The target is a TetR family transcriptional regulator from Paracoccaceae: MSRPRSVPDAKVMSVVRKLLASGGERAASFAAVSQAAGLAGSSLVQRYGSRQGMVRAALVDGWSDLMARTEAAAGAAPRGAKGGTGFLKQLERGGGDLIALLAPRQRDPALRDLAEGWRARVEAELALRIGTGEGQKPARARDAATLAFAAWLGRLLWQQAGPGGATGLKLKTIVRGRG

The starting binder is a nanobody (VHH), numbered sequentially along its chain: QVQLQESGGGLVAAGGSLRLSCAASGNIFNIGVVGWYRQAPGKERELVASILSRYFTNYADSVKGRFTISRDNAKNTVYLAMASLKPEDTAVYYCAAPNLNTKSWKRLKPSDYQYWGQGTQVTVSS

Structure prediction before any mutation:
């Protein structure tokens, strides 16, 4: 029988992601995580194998959380453009630092797969809701969803740009397009 | 050291259901993909399903819609729920886990998996 864990994996993963967000990949050392989570460094090695393994586990956990929130938002959002707007609004409220999750994917094919899976899910949910509002042409709905997703990411990226940053682009404009 | 143990195999009539379990000694399921593979007599091992997390799963086309892979991190266990079983599903089923790797988890091949269970027989009678 394995020993009960004194510090749950979820707590460790949250600590690692917080350190990554505040100081980048190098900030998430075993020593720093040990200190912040209250778990011996040897236990971190036993659980995660290496610092790189621990960081990857935390990023995988972060993508899993984001996908969970995406699924919940989709389940709560009705068809149609108002549903599409509500879906993105709900996802924004629950979103973490998406940029921190996305950046490592450039050098890690497994993280890239997770990011692509998430993008495909968001675009599919948008297409379903945009398609209802645009006369049911699947290819046009997929194209509109691709554009909406890109614009929405741009909005999220620039929300921190200051008083006049990304706040000018409304979710309903993103979902309905220019016209 | 990681050890994997499958259970839940057996004889079942076509159309029936089984649930396989893969228990691990160690915490491998938190940081890597777990795959279910099967091997019918005279054939190569083939991927059935793999899971990286609750929301990141992959299925062979032949089992989509009939099989469901899931995980329970508290029990350090991965499951394969098999429904609408067909005689073609008869095989020894293996669970497998790679060491940490950087390959795309959907493109892993049997040679990429370091840890394998002993297998559990599933026999589907017509």

The site on the target is mostly helical. It includes hydrophobic V60, W63, M67, A68, P109, A110, L111 and L114, acidic D9, E71 and D113, basic R47 and R56, and Y48, S50, G53 and S64. All structures and effects described here come from computational prediction and assessment of the interface, not from experiment. Each variant is built on and compared with the reference, the best design so far. The first reference is the starting binder, which has no reliably predicted position on the target.

The binder's CDR3 replacements K103V and W105K together rank worse. Neither model settles on the target, so contacts cannot explain the result, and both replacements are dropped.

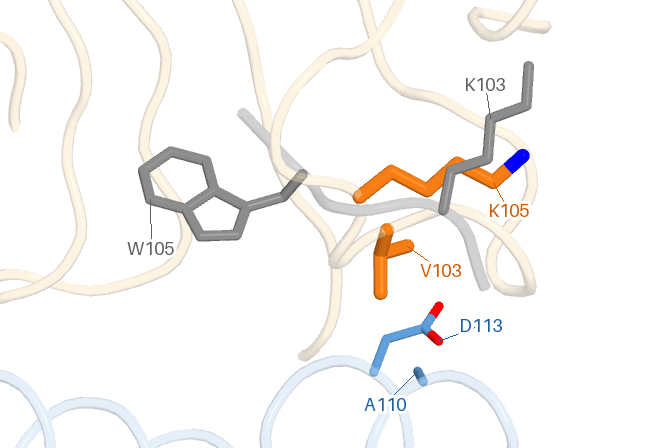
K103V and W105K near target A110 and D113, with old side chains gray, new ones orange and target residues blue. Here and below, any dashes link polar atoms that lie close in one sampled model; the text follows the consensus of the predictions, so the two can differ.

R107H, also in CDR3, leaves computed binding about the same. Histidine is shorter and mostly uncharged, but the binder's placement remains uncertain, and arginine is retained.

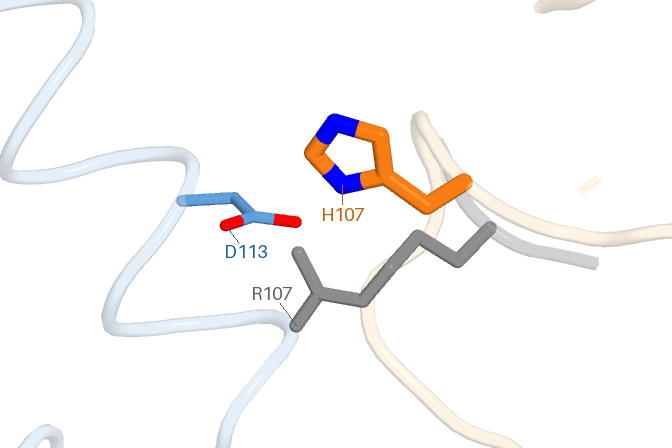
R107H beside target D113.

Predicted affinity is lower with Y55H in CDR2 plus L100R in CDR3. A smaller ring and an added charge arrive together, and without a dependable model neither can be singled out.

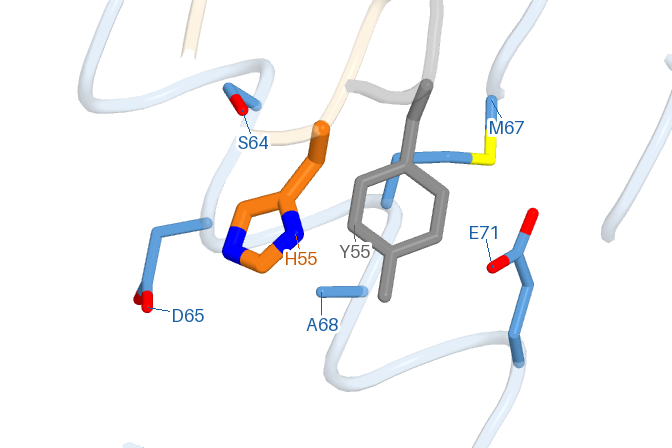
Y55H among target S64, M67, A68 and E71.

F56I, in CDR2, is predicted to weaken binding. There are no trustworthy contacts to compare, but isoleucine is also hydrophobic, which suggests that the size or flat shape of the ring matters.

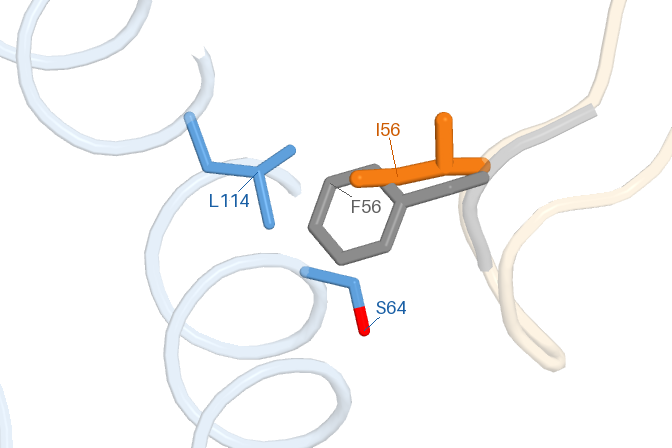
F56I with target S64 and L114, the old binder overlaid on the new pose.

Combining F56V with K103R ranks worse. Position 103 keeps its charge while position 56 loses its ring, though the unresolved pose leaves their effects inseparable.

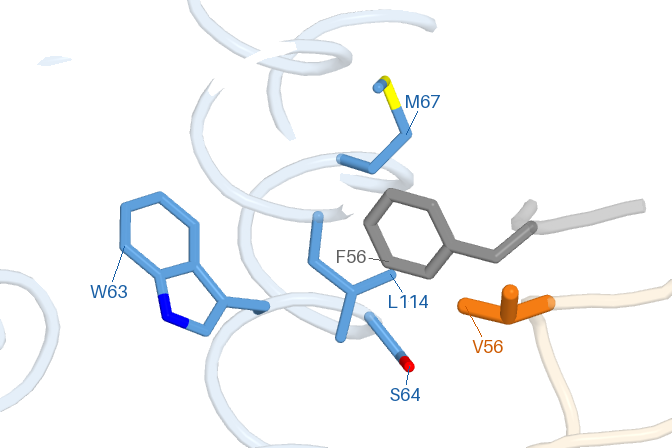
F56V near target W63, S64, M67 and L114.

With F56D, computed binding goes down. The placement is again uncertain, but a small acid, like isoleucine, seems a poor substitute for the aromatic ring.

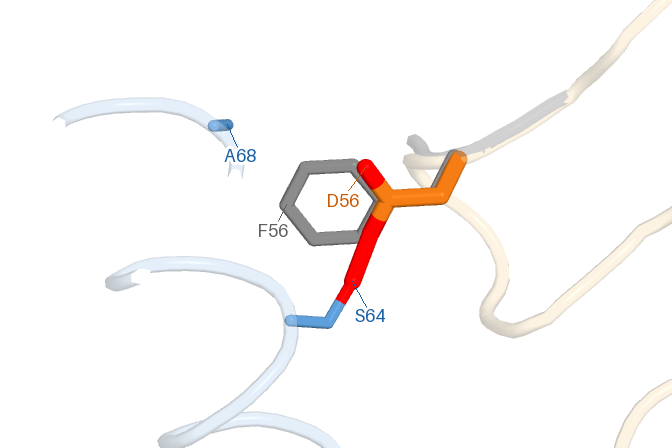
F56D with target S64 and A68, the old binder overlaid on the new pose.

The CDR3 pair T102V and W105S lowers predicted affinity. One replacement removes a hydroxyl and the other a large aromatic surface, and the models are too uncertain to say which matters.

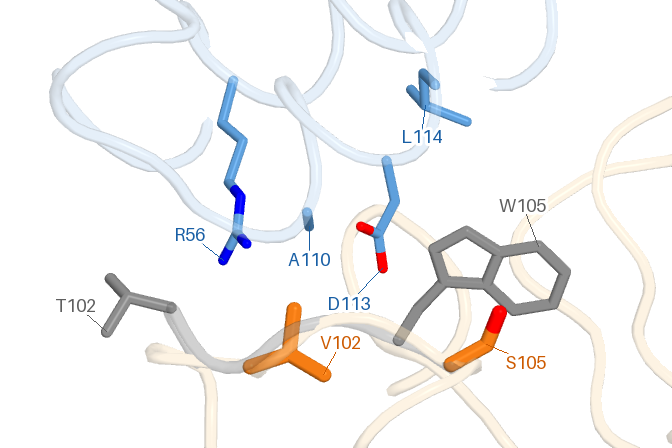
T102V and W105S near target R56, A110, D113 and L114.

S104I together with K106V ranks worse. Making this stretch of CDR3 more hydrophobic yields no credible pose, and the starting binder remains the reference.

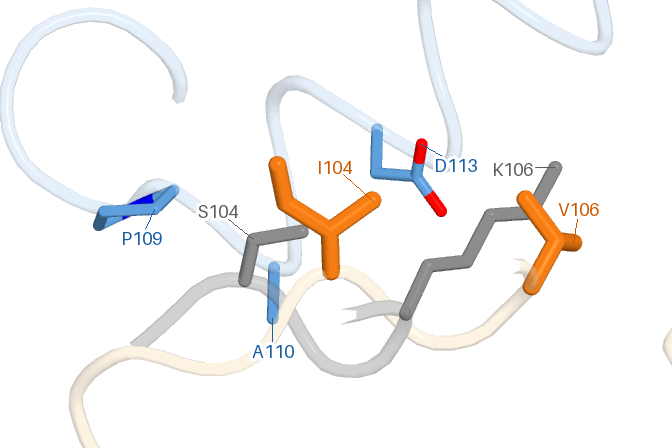
S104I and K106V near target P109, A110 and D113.

T102R is predicted to strengthen binding. The binder now has a defined position, in which R102 forms a salt bridge with target D108. The long, positive side chain plausibly supplies an anchor that threonine cannot, and this variant becomes the reference.

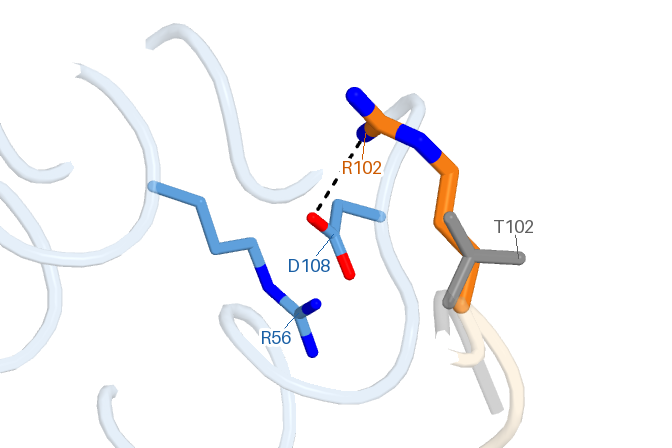
T102R with target R56 and D108.

Computed binding goes up with N30R in CDR1 plus R102Y. Where N30 only grazes target A57, R30 lies against target Y48 and G49. Position 102 trades its salt bridge for tyrosine contacts with target R56 and A110. The binder's backbone also gains hydrogen bonds, from L100 to target R56 and from K103 to the backbone of target A110. A closer fit of CDR3 may outweigh the lost charge pair, but neither replacement can be credited alone. Both are carried forward.

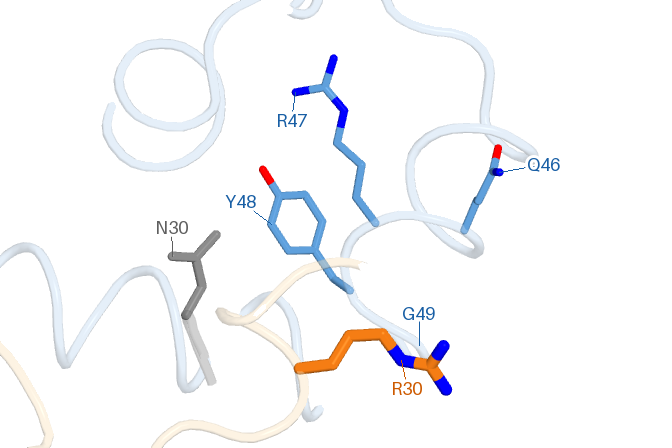
N30R with target Q46, R47, Y48 and G49, the old binder overlaid on the new pose.

R54K with F56I, both in CDR2, ranks far worse. In the reference, R54 has no consistent contact, whereas F56 nestles against target W63, M67 and L114. The variant no longer docks reliably. Losing the ring from this hydrophobic patch is a likely cause, in line with the earlier result for F56I alone, although R54K may contribute.

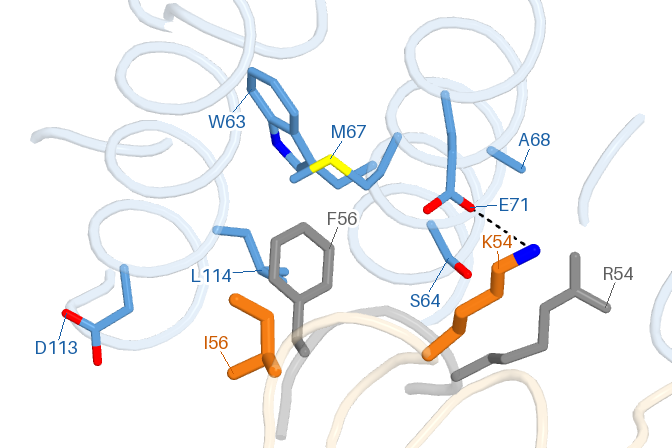
R54K and F56I near target W63, M67, E71 and L114.

Predicted affinity is higher with S53T in CDR2. The serine donates or accepts a hydrogen bond at target S64, while the threonine rests against that residue. Its extra methyl group may improve the fit without sacrificing a hydroxyl. T53 enters the reference.

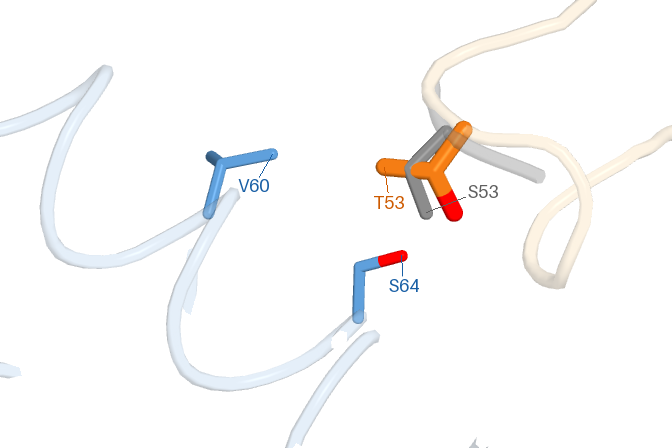
S53T beside target V60 and S64.

Y102S is predicted to weaken binding. The tyrosine's contact with target A110 gives way to a glancing one between serine and target P109, and the backbone hydrogen bond from binder K103 to target A110 disappears. The ring probably helps hold this arrangement of CDR3, and it stays.

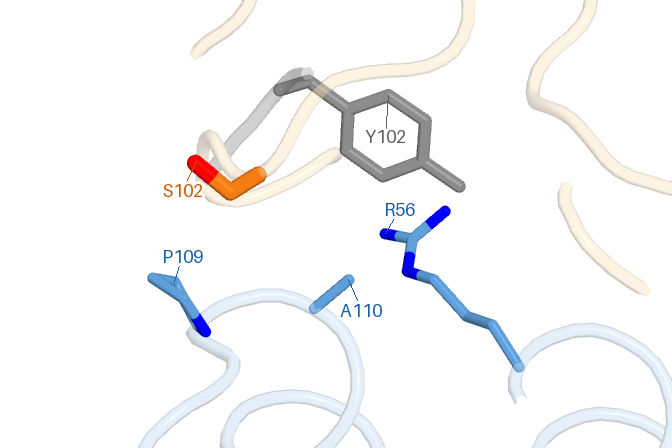
Y102S near target R56, P109 and A110.

P98K, near the beginning of CDR3, sends computed binding sharply down. Neither residue makes a lasting contact with the target, yet binder Y102 and K103 both lose their interactions with target A110. The effect therefore appears indirect: proline restricts the backbone and may shape the loop for binding.

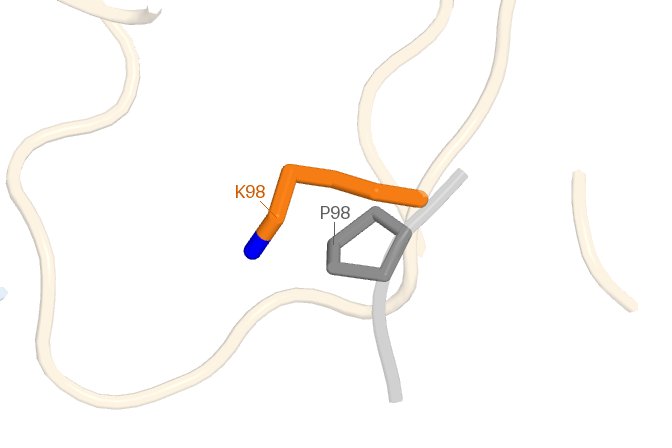
P98K, with no target residue close enough to be drawn.

Y102S combined with K103I ranks better and becomes the reference. S102 has no persistent target contact, but position 103 exchanges its backbone hydrogen bond for side-chain packing against target R56, V60, A110 and L111. Because Y102S alone ranks worse against the same reference, the gain points to K103I, at least alongside S102. Isoleucine plausibly suits this largely nonpolar surface better than lysine does. The earlier K103V is no clean test of that idea, since it comes with W105K in an unsettled binder.

The pose also shifts. Binder R30 gains contact with target R47, Y55 a hydrogen bond to target E71, and N101 a backbone hydrogen bond to target R56. Packing is lost between binder N27 and target R47, binder R30 and target D9, and binder L52 and target L114.

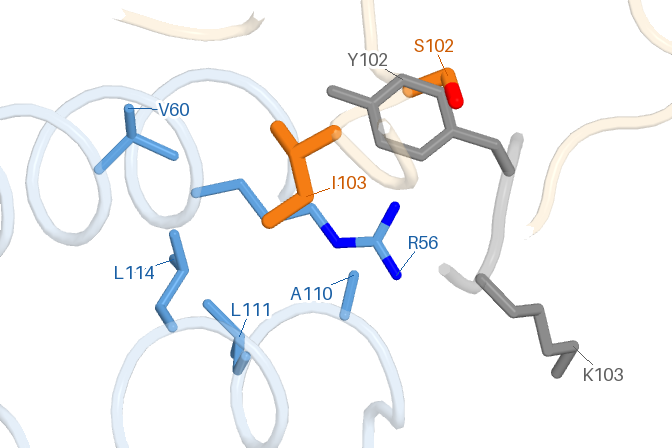
Y102S and K103I with target R56, V60, A110, L111 and L114, the old binder overlaid on the new pose.

This variant is the best overall. It carries N30R, S53T, T102S and K103I and ranks far better than the start, with a moderately confident predicted interface.

Its sequence is: QVQLQESGGGLVAAGGSLRLSCAASGNIFRIGVVGWYRQAPGKERELVASILTRYFTNYADSVKGRFTISRDNAKNTVYLAMASLKPEDTAVYYCAAPNLNSISWKRLKPSDYQYWGQGTQVTVSS

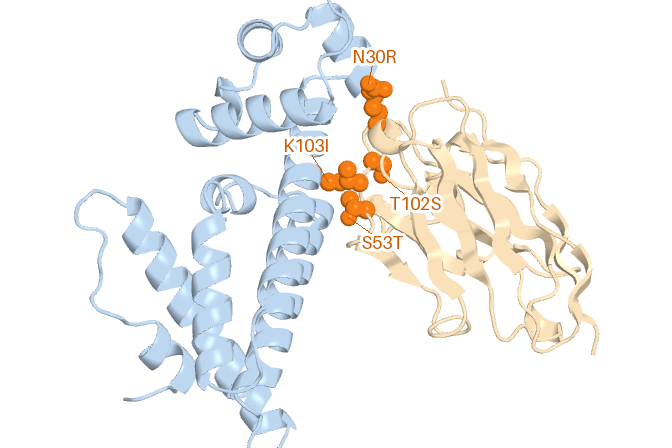
The whole final complex, with the target pale blue, the binder pale orange and side chains that differ from the start as orange spheres.

For this target, the predictions favor a hydrophobic center supplied by CDR2 and CDR3. The best-supported choices in the binder are an aromatic ring at 56 against target W63, M67 and L114, isoleucine at 103 against target V60 and L111, threonine at 53, which both touches and hydrogen-bonds to target S64 in the final model, and proline at 98, apparently for loop shape. Binder L52, Y55 and W105 extend the packing to target V60, to M67 and A68, and to D113 and L114, respectively.

Around this center, the final model pairs binder arginines with target acids: R30 with D9, R54 with E71, and R107 with D113. These pairs are not tested individually in this pose, and R30 also lies close to the like charge of target R47. The predictions argue against smaller or charged residues at 56, lysine at 98, and serine in place of Y102 while lysine remains at 103. Replacing Y55 or W105 also looks risky, although the evidence there comes only from paired replacements in uncertain models.